# Side-chain replacements in a minibinder against aldose 1-epimerase

The starting design is a three-helix minibinder of 81 residues, and the prediction finds no reliable position for it on its target, an aldose 1-epimerase from Actinomycetaceae. Every structure and binding outcome described here comes from computation rather than experiment. Each round is compared with the parent, the best design up to that point.

Target sequence: MTTHTLSGTELTLSSGDYTARVVTVGAGLAGLEWRGHRIVLPHGADQVPPAYMGKVLVPWPNRIAGGAYTWQGRRYSVPVNEPDLGTALHGLAAWTDWRVVHADSDSATLGLFIAPTYGYPWPLQAWVTYAVDAARGLSVTVSTKNIGQAAAPYGTGIHPYLTVDERPADSYELTLPASSALTTDASLIPTGRVAVDEAGVDFREPALIGGRSIDHAFTGIEAEGAWSASIVHRGTGIGAVITADTPWVQVYSGEQVSRRGVAIEPMTCPPDAFNSHTDLVALEPGQTHSMTVGIHGFAL

Starting binder sequence: MSRFDAYFDFRFSKIFDRLLDEYLDKAENASSEEEFERFFKEYAEELEREFGEEAKDEEGRERYRRAVKFFIRLFLAILDD

Backbone model:
């Protein structure tokens, strides 16, 4: 007998020391363990997770100011789902039940048709592929095809919370090879760019998060090709690494999850890219865009 | 665990991203089964060409085989959707 859970169907993927749990609502990463250590903050399939834990963000990451944007001379409006800030947060697919396209013991592909709406009138076909490998850890690939006849504004990201066994983020040493962060207004919409050392969020050398409250989009990536960010808990020597080639990464110190993990969110474009057009993808008819992110564990 | 292994996973993923964009639409719009098989074969050959150098020892050959098998399965899963 099939029971409906609040996060849909759960899939368990394993290889070597890795076990990943994936849920069909939002194509979400519901947990990742390495050698029995939790390295991505988990939730149960019978829960609606707080704070977009593990969700796939399509067709935009982060915020659209006012839920309104202009594309190719026309104005569009999407639902404001963050009423206190007046913004449309994290796309259209995070709370939709994706279908299971394929699943094996170590990989799964989820799919979603994103139907056109008056506020986003471009039909998209999206897929998320999760794979675990004993040597490489978890890979997450978000692939989105424009199946319409006009170019669509597009960006994507994912929202994992890195953790070490749900210990407080205050105890994590963070490494992030970014030289710049965005400043924001009261609605968390970008107002400018600042050097990370001037803003007190310089993690290019490993540094404790401590009591700091972090919720910044970072850029100015100091890496050739791919970049890696990491957390490590020095007391246990256990850590986690996230790797991507995106030009942007959001870091959030996890206040909405009681600081038991740190969100490190690779993003193809910054907050409010639908209005700034900064790094916004024009997804052409028939074009497929893919973003791949890796997550793995390590021990000192 | 070495950063080389993490970078290597990214390299596979980046090559997959490019090849998926290049070949998915062609394969979906193939006008015959023969044309579809040609595009799939081209995709697989490009993938093998890109990763063939990784097969320098038995461990590298096994990593290469797993990666190629995985990305081919993902390509076919997307096409069957």
């Amino acid at each position: 007998m099939t029971t409906h859970t609040l996060s849909g169907t759960e899939l368990t993927l394993s290889s070597g020391d890795y076990t990943a749990r994936v849920v069909t609502v939002g194509a979400g990463l519901a947990g990742l363990e390495w050698r029995g250590h939790r390295i991505v903050l988990p939730h149960g399939a019978d829960q609606v997770p707080p704070a977009y834990m593990g969700k796939v963000l399509v067709p935009w990451p982060n915020r659209i100011a006012g839920g309104a944007y202009t594309w190719q001379g026309r104005r569009y409006s999407v639902p404001v789902n963050e009423p206190d800030l007046g913004t449309a947060l994290h796309g259209l697919a995070a709370w939709t039940d994706w279908r299971v396209v394929h699943a094996d013991s170590d990989s799964a592909t989820l799919g979603l048709f994103i139907a056109p709406t008056y506020g986003y009138p471009w039909p998209l076909q999206a897929w998320v592929t999760y794979a675990v490998d004993a040597a490489r850890g978890l890979s997450v690939t978000v692939s989105t095809k424009n199946i319409g006849q006009a170019a669509a504004p597009y960006g994507t990201g994912i929202h994992p919370y890195l953790t070490v066994d749900e210990r407080p983020a205050d105890s994590y040493e963070l490494t992030l090879p970014a030289s710049s962060a965005l400043t924001t207004d009261a609605s968390l919409i970008p107002t400018g760019r600042v050097a990370v050392d001037e803003a007190g969020v310089d993690f290019r050398e490993p540094a404790l998060i401590g009591g700091r409250s972090i919720d910044h989009a970072f850029t100015g990536i100091e890496a050739e090709g791919a970049w890696s960010a990491s957390i490590v808990h020095r007391g246990t020597g256990i850590g986690a690494v996230i790797t991507a080639d995106t030009p942007w990464v959001q870091v959030y110190s996890g206040e909405q999850v009681s600081r038991r993990g740190v969100a490190i969110e690779p993003m193809t474009c910054p907050p409010d890219a639908f209005n700034s057009h900064t790094d916004l993808v024009a997804l052409e008819p028939g074009q497929t865009h893919s973003m791949t992110v890796g997550i793995h564990g390590f021990a000192l | 665990m070495s950063r080389f292994d993490a970078y290597f996973d990214f390299r596979f993923s980046k090559i997959f991203d490019r090849l998926l964009d290049e070949y998915l639409d062609k394969a979906e719009n193939a006008s015959s089964e023969e044309e579809f098989e040609r595009f799939f074969k081209e995709y697989a050959e490009e993938l093998e060409r890109e990763f063939g150098e990784e097969a320098k020892d038995e461990e590298g050959r096994e990593r290469y085989r797993r990666a190629v098998k995985f990305f081919i399965r993902l390509f076919l899963a997307i096409l069957d959707d």

## 1. F10L, S13A and E28P

This round replaces Phe10, Ser13 and Glu28 in the binder's first helix, none of which has a dependable target contact. According to the prediction, the replacements make the binder worse at holding the target. Its placement stays uncertain. Proline may disturb the helix, but its effect cannot be separated from the others.

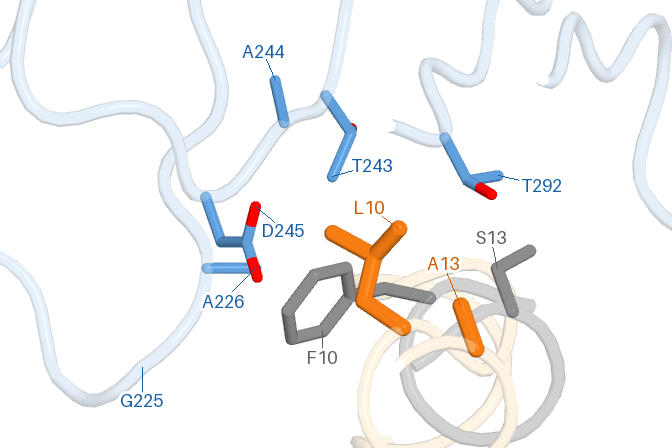
F10L and S13A near the target's Ala226, Thr243 and Thr292, with old side chains gray, new ones orange and target residues blue. Here and below, any dashes link polar atoms that lie close in one sampled model; the text follows the consensus of the predictions, so the two can differ.

## 2. D81L

The binder's C-terminal Asp81, with no assignable partner, becomes hydrophobic leucine. For this variant, the predicted affinity declines. No settled interface emerges to explain why.

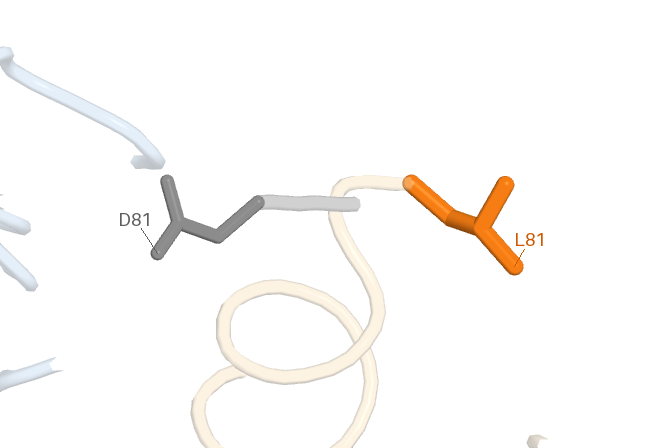
D81L, with the old binder overlaid on the new pose and no target residue close enough to draw.

## 3. Y7I, F16A and A77P

Tyr7 and Phe16 in the binder's first helix lose their rings, and Ala77 in the third becomes proline; their original contacts are undetermined. In silico, affinity falls relative to the parent. The variant remains unplaced, and either lost aromatic packing or a distorted helix could contribute.

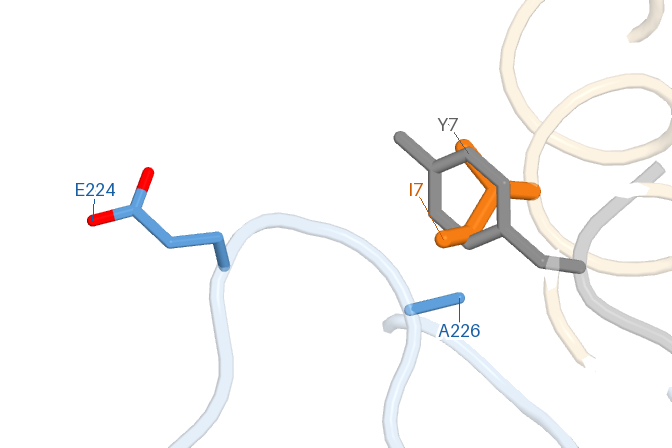
Y7I beside the target's Glu224 and Ala226.

## 4. D81W

The binder's Asp81, still without a defined partner, becomes bulky tryptophan. The thing to know about D81W is that it weakens the predicted interaction. Contacts remain unresolved, but two hydrophobic substitutes now suggest that the acid is useful.

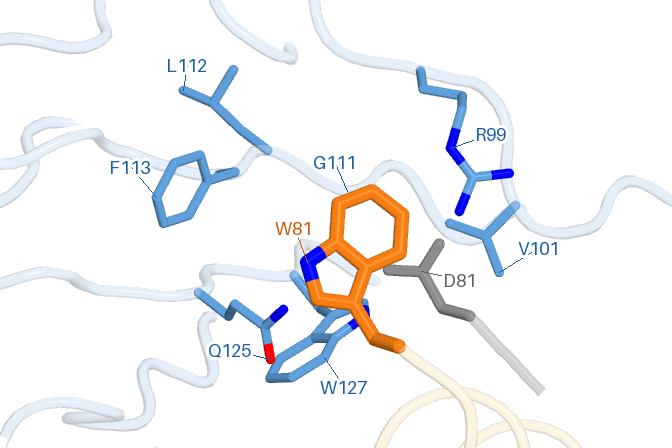
D81W near the target's Arg99, Val101 and Trp127.

## 5. L20Q

Leu20, in the binder's first helix and without established contacts, becomes polar glutamine. The prediction is that L20Q loosens the binder's hold. No trustworthy pose results, though losing a hydrophobic side chain might compromise packing within the binder or against the target.

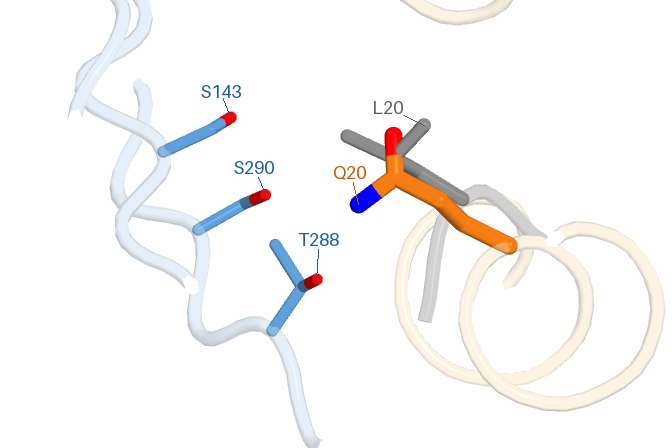
L20Q near the target's Ser143, Thr288 and Ser290.

## 6. D21E

The binder's neighboring Asp21, also lacking a known partner, gains a methylene group while keeping its charge. For D21E, the computed affinity drops. The complex stays poorly defined, although the result hints that charge alone is insufficient here.

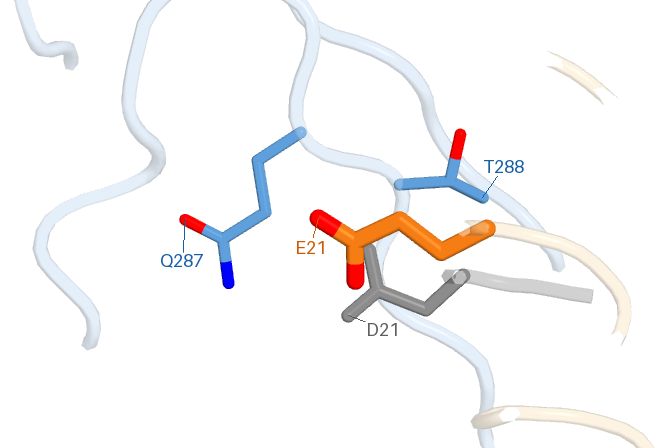
D21E beside the target's Gln287 and Thr288.

## 7. M1S, D9M and E28K

The binder's N-terminal methionine becomes serine, while its first helix trades Asp9 for methionine and Glu28 for lysine. None has a reliable contact beforehand. In silico, this variant binds less well than the parent. It remains unplaced, and the loss of two acids is only one possible cause.

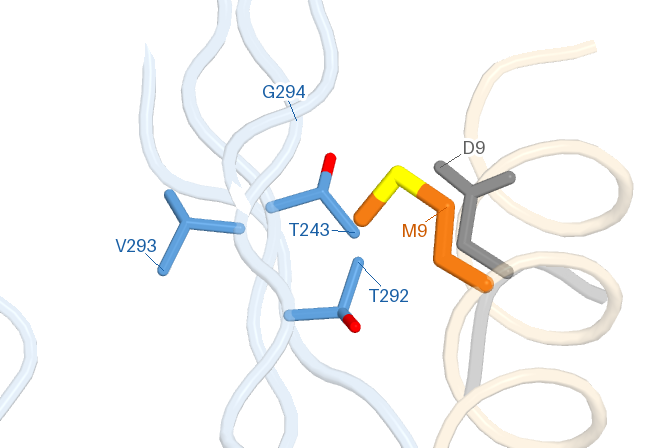
D9M near the target's Thr243, Thr292 and Gly294, with the old binder overlaid on the new pose.

## 8. R73P

Arg73, in the binder's third helix, has no identifiable partner and is replaced by proline. R73P is predicted to weaken the interaction. No firm pose appears. The lost positive charge may matter, and proline also lacks the backbone NH needed for helical hydrogen bonding.

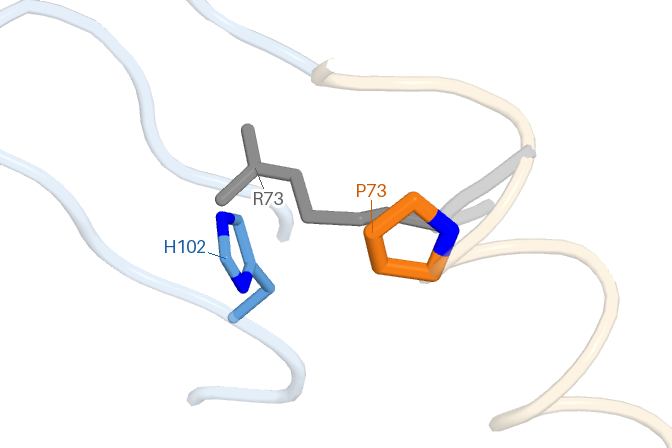
R73P near the target's His102, with the old binder overlaid on the new pose.

## 9. D81S

The binder's Asp81, its contacts still unknown, now becomes small, polar serine. According to the prediction, D81S leaves the binder with a poorer grip. Placement remains doubtful, but the three substitutes differ widely and all remove the side-chain charge, making that the simplest explanation.

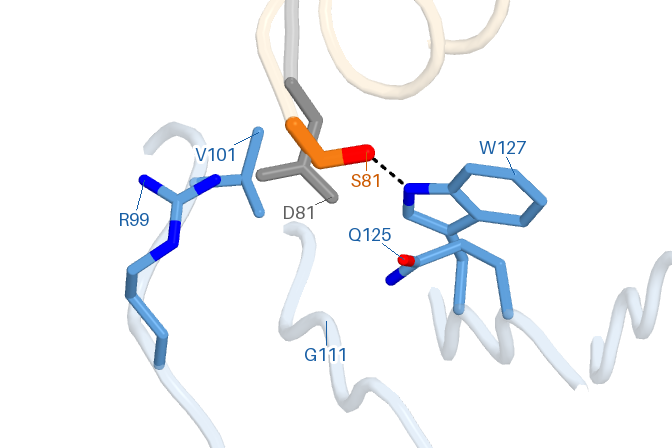
D81S near the target's Arg99, Val101 and Trp127.

## 10. D9E, L74M and D81S

Two conservative binder replacements, D9E in the first helix and L74M in the third, accompany D81S. None of the original residues has a settled contact. For this combination, the modelled affinity declines. The pose stays uncertain, and since D81S is unfavorable alone, little can be inferred about its companions.

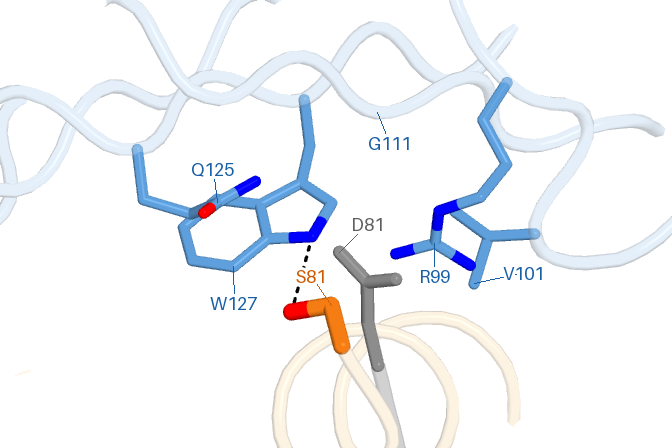
D81S in the combined variant, near the target's Arg99, Gln125 and Trp127.

## 11. F16Q, R73H and I78L

The binder's Phe16 becomes glutamine, while Arg73 and Ile78 in its third helix become histidine and leucine; all start without defined partners. In silico, affinity slips below the parent's. No dependable interface forms, so the cost cannot be traced to one replacement.

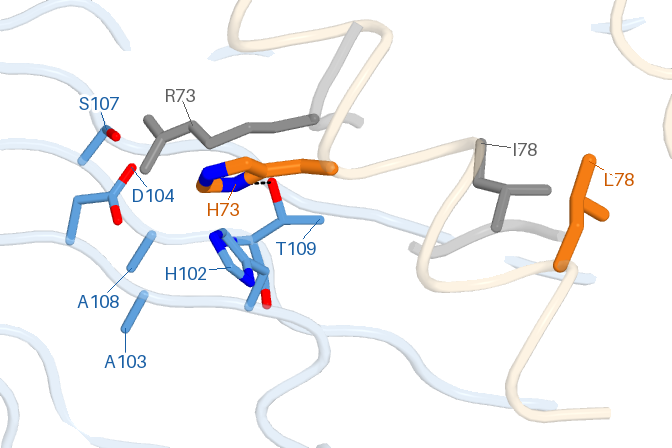
R73H and I78L near the target's His102, Asp104 and Thr109, with the old binder overlaid on the new pose.

## 12. R73Q

The binder's Arg73, still with no assigned contact, becomes neutral, helix-compatible glutamine. The point about R73Q is that it weakens the computed interaction. Contacts again remain unresolved, but proline, histidine and glutamine all give up arginine's reach and dependable positive charge, which suggests these matter.

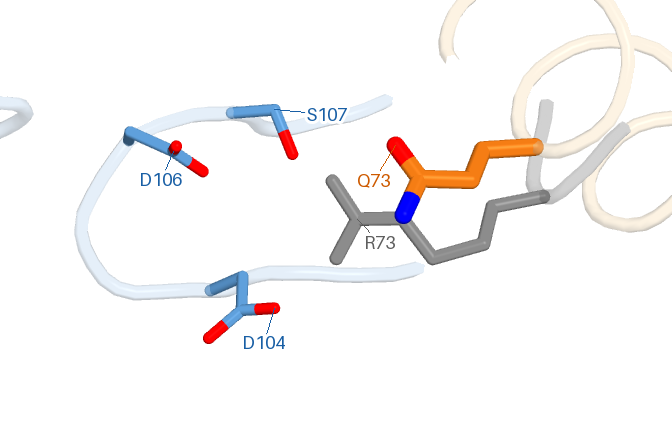
R73Q near the target's Asp104, Asp106 and Ser107.

## 13. L74H

Leu74, in the binder's third helix and without a definite partner, becomes histidine. According to the prediction, L74H makes the binder far better at holding the target, and this variant becomes the parent.

The binder now has a defined position. His74 hydrogen bonds to the target's Thr129 and Ser143 and rests against Thr129 and Thr141, all on β-strands. Its imidazole ring can both cover this hydroxyl-rich surface and pair with the hydroxyls, which leucine and the earlier methionine cannot do. Such directional bonds plausibly fix the helix in place.

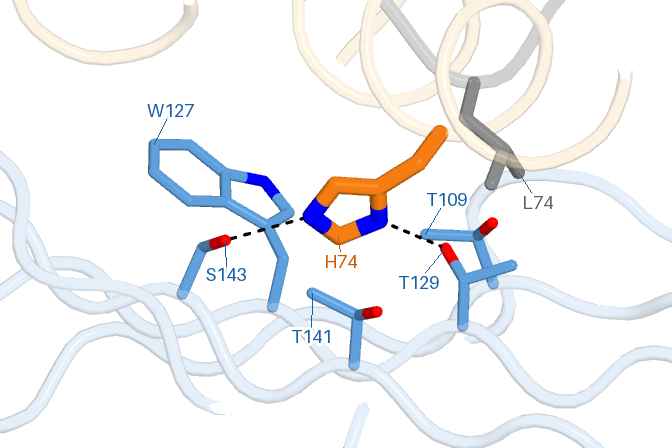
L74H among the target's Trp127, Thr129, Thr141 and Ser143.

## 14. S2P, F10I and L24F

Three binder residues change. Ser2, in the N-terminal loop, only grazes the target's Phe298. In the first helix, Phe10 lies against the target's Ala226, Thr243, Thr292, Val293 and Gly294, and Leu24 against Thr288. For this variant, the predicted affinity improves, and all three replacements join His74 in the new parent.

Pro2 makes no persistent contact. Ile10 keeps Ala226 and Thr243 but trades its other partners for Ala244 and Asp245, while Phe24 lies against the target's Lys145, whose aliphatic stem suits an aromatic ring. The binder's Phe4 gains packing with the target's Val241 and His296, and its Tyr7 with Ala226. Meanwhile, the binder's Asp25 loses a salt bridge to Lys145, and its Arg66 stops packing against the target's Arg136. A better seating of the first helix may outweigh these losses, but no single replacement can be credited.

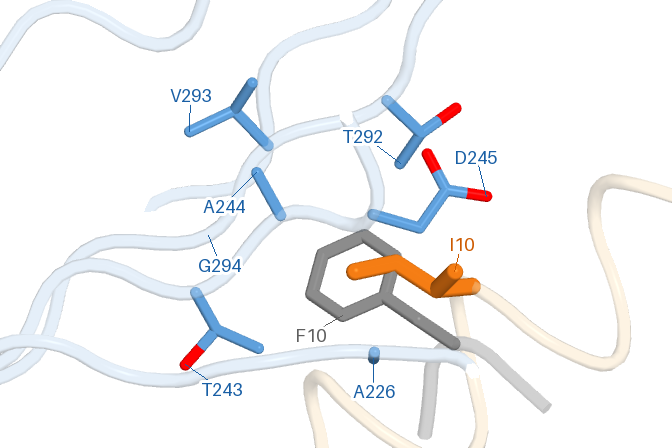
F10I among the target's Ala226, Thr243, Ala244, Asp245 and Thr292.

## 15. S13T, D21N and E48K

In the binder's first helix, Ser13 brushes the target's Thr292, and Asp21 hydrogen bonds to the backbone of Thr288. Glu48, in the second helix, has no lasting target contact. In silico, the three replacements lower affinity greatly relative to the parent, which is retained.

Thr13 only skims the target's Asp245, Ser290 and Thr292. Asn21 keeps the backbone bond and adds packing against Thr288, while Lys48 makes no steady contact. The binder's Pro2 gains contact with the target's Phe298, and its Phe16 and Asp17 with Ser290. However, its Tyr7 loses hydrogen bonds to the side chain and backbone of the target's Ser228, and its Asp5 leaves Arg136. A shifted first helix may be responsible, though local contacts do not identify which replacement causes it.

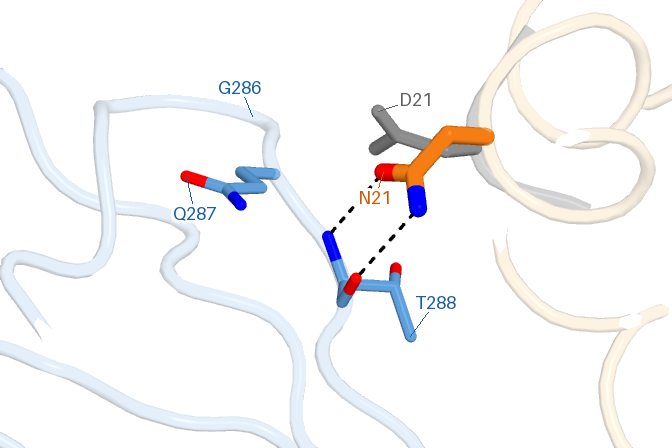
D21N beside the target's Gly286, Gln287 and Thr288.

## The best design and what the target favors

The best design comes from round 14 and carries S2P, F10I, L24F and L74H. It has a confidently modelled interface and is predicted to bind far better than the start.

Final binder sequence: MPRFDAYFDIRFSKIFDRLLDEYFDKAENASSEEEFERFFKEYAEELEREFGEEAKDEEGRERYRRAVKFFIRHFLAILDD

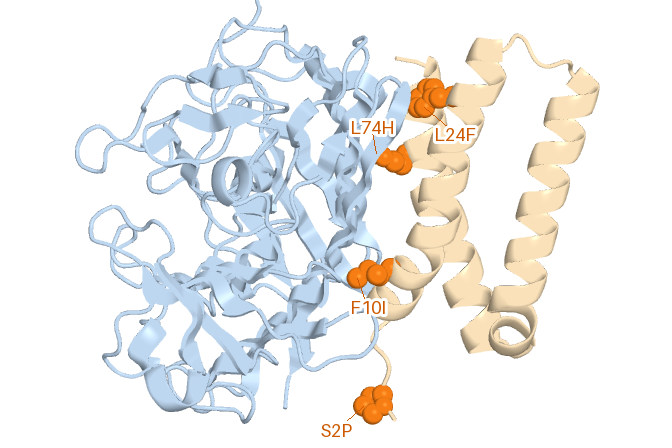
The final complex, with the target pale blue, the binder pale orange and side chains differing from the start as orange spheres.

The predictions favor a binder that lays its first and third helices across the target's β-strands. The clearest preference is at binder position 74, where histidine combines packing with hydrogen bonds to the target's Thr129 and Ser143. Hydrophobic binder residues fill out the interface: Phe70 covers the target's Thr129, Ala131 and Thr141, Ile78 meets Trp127, and Leu20 meets Thr288. Ile10 and Phe24 are supported only as part of a combined change, while the binder's Tyr7 supplies both a ring and hydrogen bonds to the target's Ser228.

Around these contacts, the predictions favor complementary charges. The binder's Arg73 pairs with the target's Asp104 and Asp106, and its Asp81 with Arg99, which may explain why every substitute at either position fares worse. Further binder-to-target salt bridges join Asp9 to Arg136, Lys14 to Asp245, Glu28 to Lys145, Arg66 to Asp133 and Lys69 to Asp106.

The predictions argue against neutralizing binder positions 73 or 81, replacing Leu20 with glutamine, or lengthening Asp21. More tentatively, they discourage proline in the contacting helices and changes that cost Tyr7 its hydrogen bonds.